Reading a nanobody interface with a bacterial SH3 domain-containing protein

A lone tryptophan stands out in this binding site, which also includes several aliphatic side chains and a scattering of charges. It belongs to the target, an SH3 domain-containing protein from Ktedonobacterales, and the binder facing it is a nanobody. All the structures here are computed, so read every effect on binding as a prediction rather than a measurement.

Target sequence: MNRPQADPRRTCHVTKDYQASSPDPISVEAYESFAVSEKRSAWEDNPAWIWVWCTDQRGKSGWMPKNIIHMDADTKVGMTSSAYNAIELTVTVGQKLTIEHEESGWYWCYDQLGNHGWVPISHVLILS

Starting nanobody: EVQLVESGGGVVQPGRSLRLSCAASGFTISDYNMHWVRQAPGKGLEWIGNIYSSGSTSYNPSLKSLVTISRDDSTNTLYLQMNSLRAEDTAIYYCAREVFSELNGLSSYRIGSWGKGTLVTVSS

Folding the sequences together gives this model.
């Protein structure tokens, strides 16, 4: 009886609707360069949850967590050590999601159809 | 010590209404987001809805037309009004306090305190 290690406690319920803001935002592969702008936002006014407005080589823009950006100070060229996609999920109250990881006040989740995207931590509840 | 004590459960006929109460002690109920959750026999937990500290409410869409959550800040009590009860509404009903905490490397809004539950049986 061999099963992959799964943690069902990583399931959450949506408690507040969220509408995804962009259907085709910045998406980069590991070590792919992108432009880092001066535009910053602190999610929920939390100084540890800083997001940076960035633009990929396709010209698509979006918010990236400051924590994952490695930036050349002279050129303002950034990169990440892992792939990153800024796509968000549109979710509605009562929906169940699976949480894969957390970054700067958001969860990278997938829904029951297998779509992945970011959802604010404040919009979901873990019951267990 | 935080305590949540549900009451008002019992046996009711289908189609009737029932109001559950949750007496809170050890904290001020209006400082927290509070939830109602139920568990039917042999089933998992089902979120019913919440009342935010602000007084705004949110509900599981499958139950929205049947339930209302309210609270009385002067008595530190949370309420669940249920209407048009059906056999599938038979469950243990829990009052719950939300917290923000870290567990296993994940920061989350989760239930930090549960009541003991009150049983509602809808039977003809």
């Amino acid at each position: 009886m061999n099963r992959p290690q799964a943690d069902p406690r990583r399931t959450c319920h949506v408690t507040k609707d969220y509408q995804a803001s962009s259907p085709d935002p910045i998406s980069v592969e590991a070590y792919e360069s992108f432009a880092v702008s001066e535009k910053r936002s602190a999610w929920e006014d939390n100084p540890a949850w800083i997001w940076v407005w960035c633009t990929d080589q396709r010209g698509k823009s979006g918010w990236m967590p400051k924590n994952i950006i490695h930036m050349d100070a002279d050129t303002k060229v950034g990169m990440t050590s892992s792939a990153y996609n800024a796509i968000e999920l549109t979710v509605t109250v009562g929906q169940k999601l699976t949480i894969e990881h957390e970054e700067s006040g958001w969860y990278w989740c997938y829904d029951q159809l297998g779509n992945h995207g970011w959802v604010p931590i404040s919009h979901v509840l873990i019951l267990s | 010590e935080v305590q949540l004590v549900e009451s008002g459960g019992g046996v009711v006929q289908p189609g009737r209404s029932l109001r559950l109460s949750c007496a809170a002690s050890g904290f001020t109920i209006s400082d927290y987001n509070m939830h109602w959750v139920r568990q039917a026999p042999g089933k998992g937990l089902e979120w019913i809805g919440n009342i935010y500290s602000s007084g705004s409410t949110s509900y599981n869409p499958s139950l929205k037309s049947l339930v209302t959550i309210s609270r009385d800040d002067s008595t530190n009590t949370l309420y669940l009004q249920m209407n048009s009860l059906r056999a599938e509404d038979t469950a243990i009903y829990y009052c719950a306090r939300e917290v923000f905490s870290e567990l296993n490397g994940l920061s989350s809004y989760r239930i930090g305190s549960w009541g003991k539950g009150t049983l509602v049986t809808v039977s003809s």

Numbering runs sequentially along each chain and follows no antibody scheme. At the start, the nanobody's CDR3 loop lies along the target's last strand, where binder Tyr109 and Ile111 form main-chain hydrogen bonds with target Ile126. Binder Phe100 rests on the tryptophan, target Trp49. CDR2 reaches the backbone of target Thr15, while framework side chains cover target Val93 and Leu127. Each mutant is made from the best design so far and compared with it.

1. Q: What happens with H35R/S108P, which changes CDR1 and CDR3 together? A: Predicted binding is greatly reduced. Binder His35 originally lies against target Leu125, and binder Ser108 against target Ile126, but the mutant cannot be placed reliably on the target. Arginine may bring an unwelcome charge to a hydrophobic spot, and proline may distort the loop, though neither can be blamed alone. The starting design is kept.

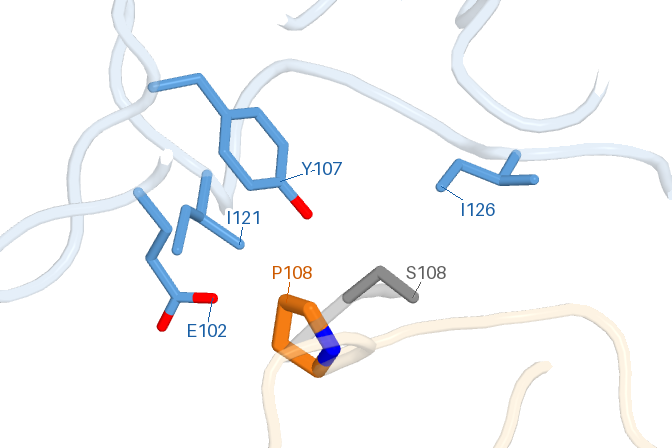
S108P, with the mutant overlaid on the earlier design's pose, near target Glu102, Tyr107, Ile121 and Ile126 (old side chain gray, new one orange, target residues blue). Throughout, dashed lines are the polar contacts of just the one model drawn; only those that persist from model to model count as bonds in the text.

2. Q: How does Y52R, in CDR2, affect the design? A: It is predicted to strengthen binding. Binder Tyr52 hydrogen-bonds to the backbone of target Thr15, and Arg52 does the same. A long, flexible donor might reach that backbone more comfortably, but the contacts themselves do not explain the gain. Y52R is carried forward.

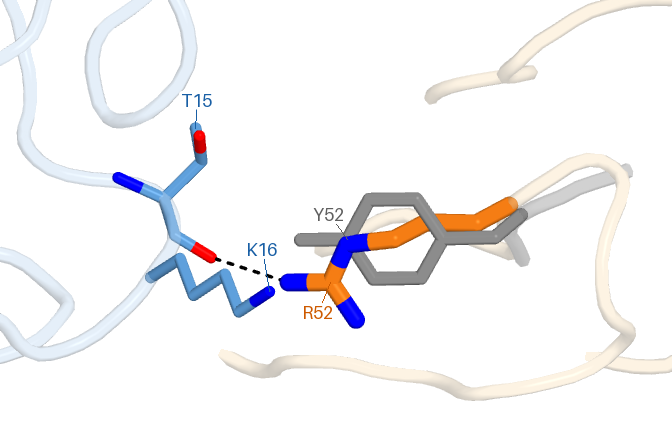
Y52R beside target Thr15 and Lys16.

3. Q: What follows when F100S exchanges a CDR3 ring for a small polar side chain? A: The modelled interface deteriorates sharply. In the best design so far, binder Phe100 only grazes target Ile121, yet with serine there the nanobody has no dependable placement. The ring may help shape CDR3 or shield nearby hydrophobic surface, doing more than its light contact suggests. Phe100 stays.

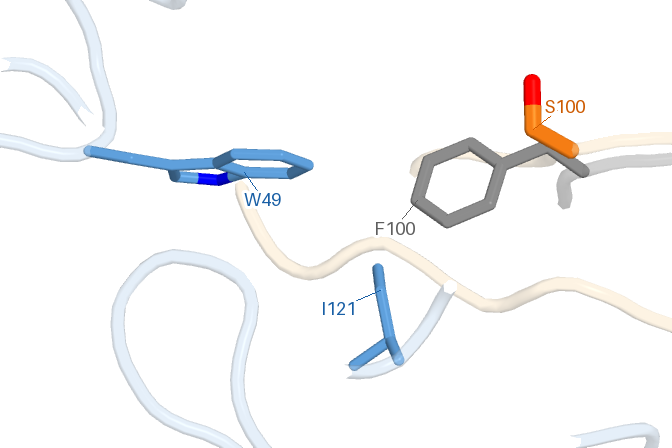
F100S with target Trp49 and Ile121.

4. Q: What does L106H/Y109Q do by making CDR3 more polar? A: The pair is predicted to weaken binding. Binder Leu106 sits against target Arg10, Ile99 and Tyr107, whereas histidine merely brushes target Glu102. Binder Gln109 preserves the main-chain bond to target Ile126 and the contact with Ile121, but lacks tyrosine's contact with target Ser122. Other binder residues also lose packing on target Ile126 and Leu127. A looser fit is the likely cause, with each replacement's share unknown, and neither is kept.

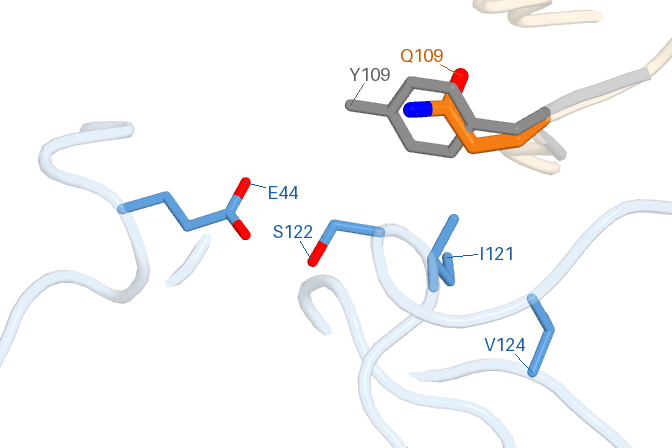
Y109Q among target Glu44, Ile121, Ser122 and Val124.

5. Q: How does the design respond when S107N/S108L enlarges neighbouring CDR3 serines? A: Predicted binding is reduced. Binder Asn107 retains serine's hydrogen bonds to target Glu102 and Tyr107 and adds packing against Glu102. Binder Leu108 meets target Ile126, as serine does, but binder Arg110 loses its contact with that residue. The added bulk may nudge this stretch of loop out of place. The mutant is set aside.

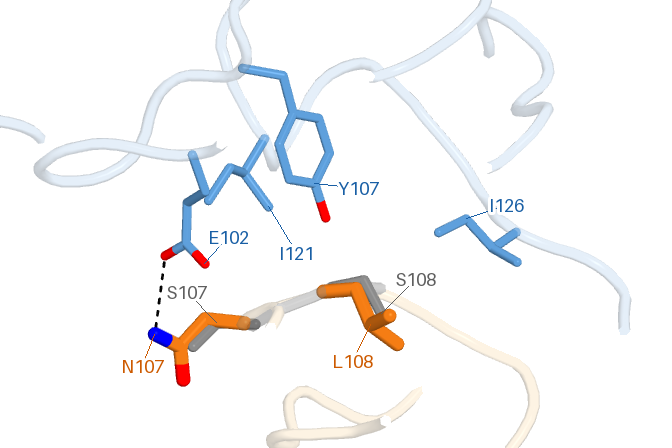
S107N/S108L near target Glu102, Tyr107, Ile121 and Ile126.

6. Q: What is the effect of F100T, which puts a short, branched side chain in CDR3? A: It is predicted to impair binding severely. Phenylalanine's light touch on target Ile121 gives way to a threonine with no lasting contact. Binder Trp47 also parts from target Leu127, and binder Leu106 from target Arg10 and Ile99. These wider losses suggest that the ring helps seat the whole nanobody, and Phe100 is retained.

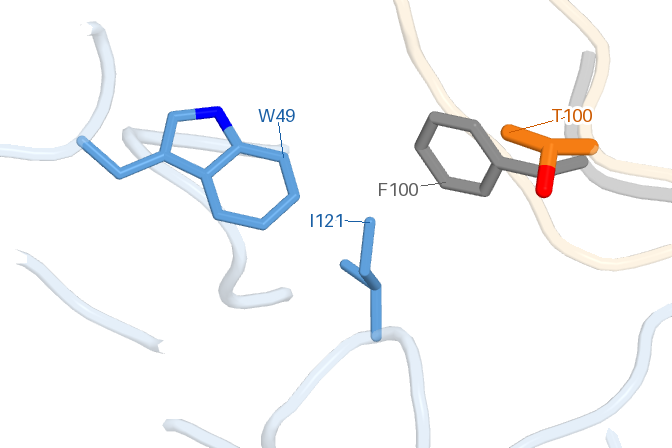
F100T shown with target Trp49 and Ile121.

7. Q: What if F100Y adds a hydroxyl to that ring? A: Predicted binding is essentially unchanged. Binder Tyr100 skims target Trp49 and Ile121, where phenylalanine skims only Ile121. Tyrosine seems to preserve the ring's role while adding little in this setting. The best design so far still carries Y52R alone.

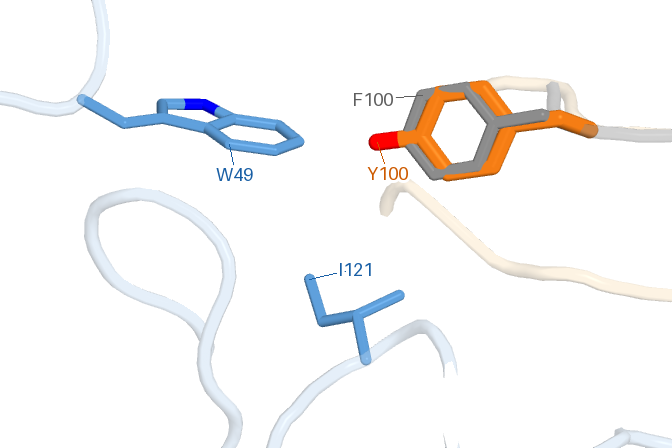
F100Y next to target Trp49 and Ile121.

8. Q: What comes of G105N/S107A, in the middle of CDR3? A: The modelled interface improves. Binder Gly105 lightly touches target Glu102, while Asn105 has no stable partner on the target. Binder Ala107 trades serine's hydrogen bonds to Glu102 for packing against it, and keeps its backbone bond to target Tyr107. Binder Leu106 loses contact with target Ile99. These contacts offer no clear reason for the gain. Replacing glycine may steady the loop, or exposed hydrogen bonds may be worth little in competition with water. The replacements are carried forward together, with no way to divide the credit.

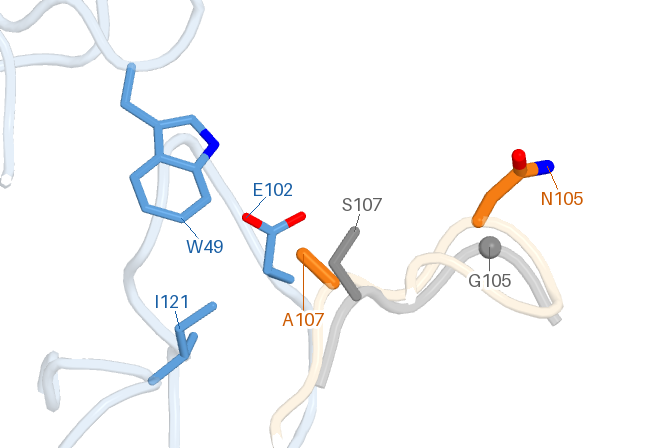
G105N/S107A with target Trp49, Glu102 and Ile121.

9. Q: How does F100Y fare now that G105N/S107A is present? A: Here it is predicted to improve binding. In this background binder Phe100 rests against target Trp49, and Tyr100 keeps that aromatic pairing. No new hydrogen bond accounts for the result, although a ring with a polar tip may suit a partly exposed position once it is seated on the tryptophan. Set beside the seventh mutant, this shows how a replacement's effect can depend on the rest of the loop. F100Y joins the best design so far.

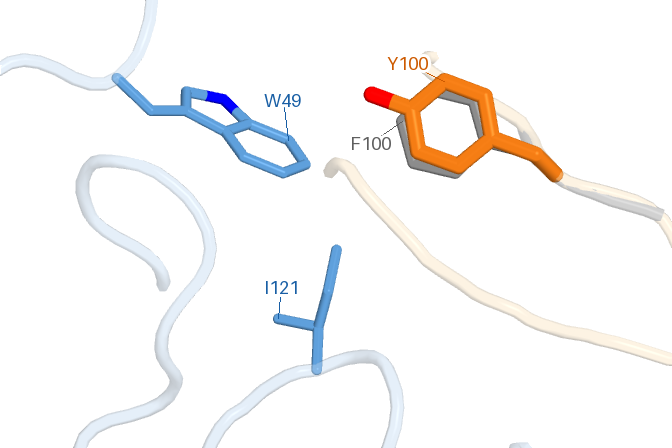
F100Y alongside target Trp49 and Ile121.

10. Q: What does S108V, a small hydrophobic replacement in CDR3, bring about? A: Predicted binding is much reduced. Binder Ser108 now makes only glancing contact with target Tyr107, Ile121 and Ile126. Valine presses more closely on Ile126, but neighbouring binder Ala107 comes away from target Glu102. Branching next to the backbone may crowd the loop, costing more than the local packing gains. Ser108 remains.

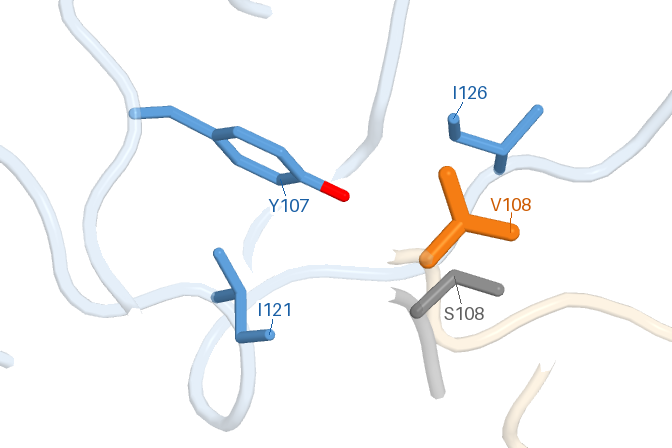
S108V beside target Tyr107, Ile121 and Ile126.

11. Q: What happens when Y109L/I111Y moves an aromatic ring further along CDR3? A: The mutant is predicted to weaken binding drastically. Before the change, binder Tyr109 lies on target Ile121 and Ser122 and bonds to the Ile126 backbone, while binder Ile111 nestles against target Leu125 and Leu127. Afterwards the arrangement of the complex is too uncertain to read. Leucine may cover too little surface, or tyrosine may be too bulky for the target's leucines. Neither replacement is adopted.

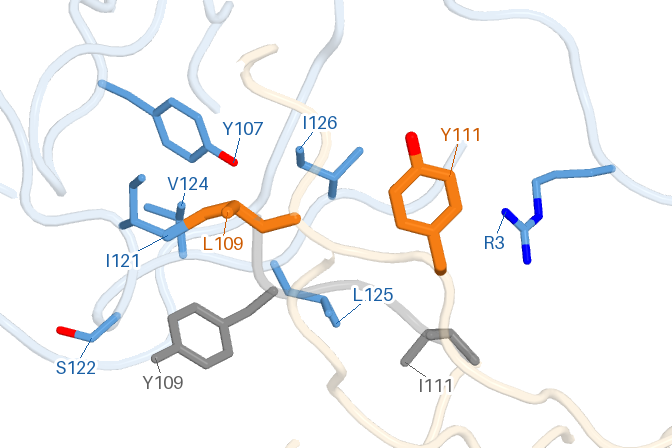
Y109L/I111Y with target residues including Ile121, Ser122, Leu125 and Ile126.

12. Q: How does Y100M, a flexible hydrophobic chain in place of the ring, compare? A: The modelled interface deteriorates markedly. Binder Met100 still lies against target Trp49, and contacts appear between binder Pro61 and target Gly94 and between binder Leu106 and target Glu102. Binder Ala107, however, loses its packing on Glu102. Together with the serine and threonine results, this suggests that position 100 needs a flat aromatic face as well as hydrophobic bulk. Tyr100 is kept.

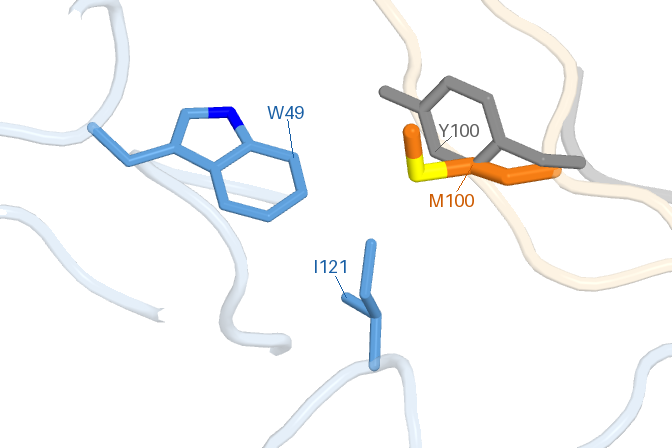
Y100M near target Trp49 and Ile121.

13. Q: What about S108M, which is longer than valine but unbranched? A: It is predicted to impair binding. Binder Met108 replaces serine's faint contacts with firm packing against target Ile126, and binder Leu106 gains contact with target Glu102, so the contacts leave the loss unexplained. Every departure from serine tried here, alone or paired, lowers predicted binding, which hints that a small polar residue best suits the loop's shape. The design keeps Ser108.

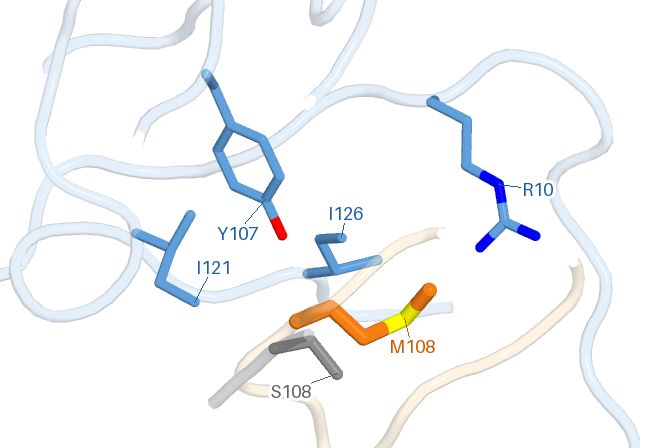
S108M among target Arg10, Tyr107, Ile121 and Ile126.

14. Q: What results from the single CDR3 replacement Y109M? A: Predicted binding is sharply reduced. Binder Met109 holds the main-chain bond to target Ile126 but gives up tyrosine's packing on target Ile121 and Ser122. New contacts, from binder Tyr100 to target Ile121 and from binder Pro61 to target Gly94, do not compensate. Since the backbone bond survives, the loss probably reflects how the tyrosine ring fits this helical patch. Tyr109 stays in place.

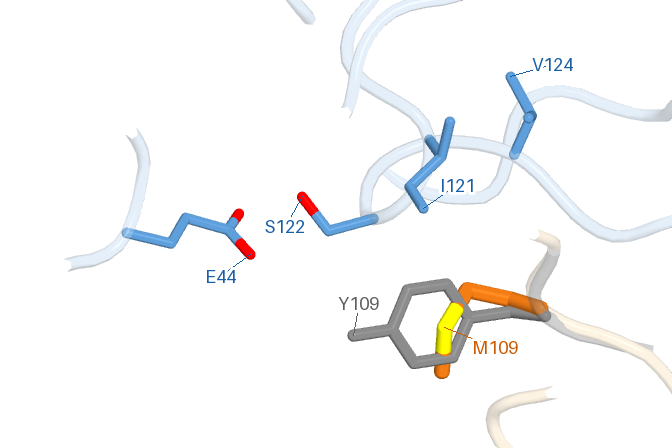
Y109M with target Glu44, Ile121, Ser122 and Val124.

15. Q: What is the outcome of R52E/Y109W, which reverses a CDR2 charge and enlarges a CDR3 ring? A: The pair is predicted to weaken binding greatly. Binder Glu52 forms a salt bridge with target Lys16 in place of arginine's bond to the target Thr15 backbone. Binder Ser58 lets go of target Thr15 and Val93, although binder Val37 gains contact with target Leu127. Binder Trp109 keeps the contacts with target Ile121 and Ile126 but misses Ser122. The salt bridge may draw CDR2 out of position, or the larger ring may fit poorly, and the effects cannot be separated. Both replacements are dropped.

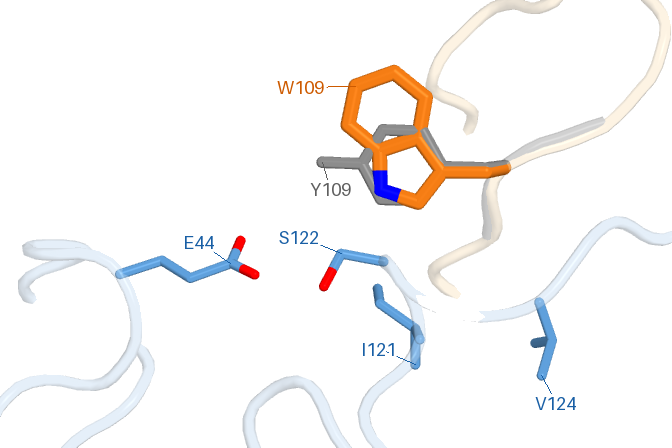
Y109W beside target Glu44, Ile121, Ser122 and Val124.

The best design overall is the ninth mutant, which carries Y52R/F100Y/G105N/S107A. Its predicted binding is greatly improved over the start, and its interface is modelled with confidence.

Final nanobody: EVQLVESGGGVVQPGRSLRLSCAASGFTISDYNMHWVRQAPGKGLEWIGNIRSSGSTSYNPSLKSLVTISRDDSTNTLYLQMNSLRAEDTAIYYCAREVYSELNNLASYRIGSWGKGTLVTVSS

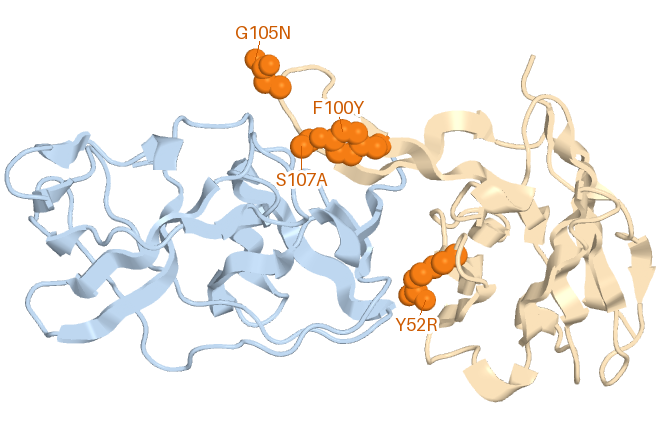
The whole final complex, with the target pale blue, the binder pale orange and the side chains that differ from the start as orange spheres.

The predictions favor a binder that follows the target's last strand and covers the hydrophobic surface around it. Binder Tyr109 pairs with the backbone of target Ile126 and rests on target Ile121 and Ser122. Binder Ile111 covers target Leu125 and Leu127, helped by binder His35, Glu98 and Leu45, while binder Trp47 and Pro61 meet target Val93. In CDR2, hydrogen-bond donors suit the backbone of target Thr15, with serine at position 58 and arginine preferred to tyrosine at 52.

Within CDR3, the predictions favor an aromatic ring at position 100 against target Trp49, preferably tyrosine once binder Asn105 and Ala107 are present, along with a small serine at 108 and tyrosine at 109. They argue against non-aromatic residues at 100, larger hydrophobic ones at 108, and giving up the ring at 109. They also advise against judging a replacement by a new contact alone, since added packing or a salt bridge can accompany weaker predicted binding overall.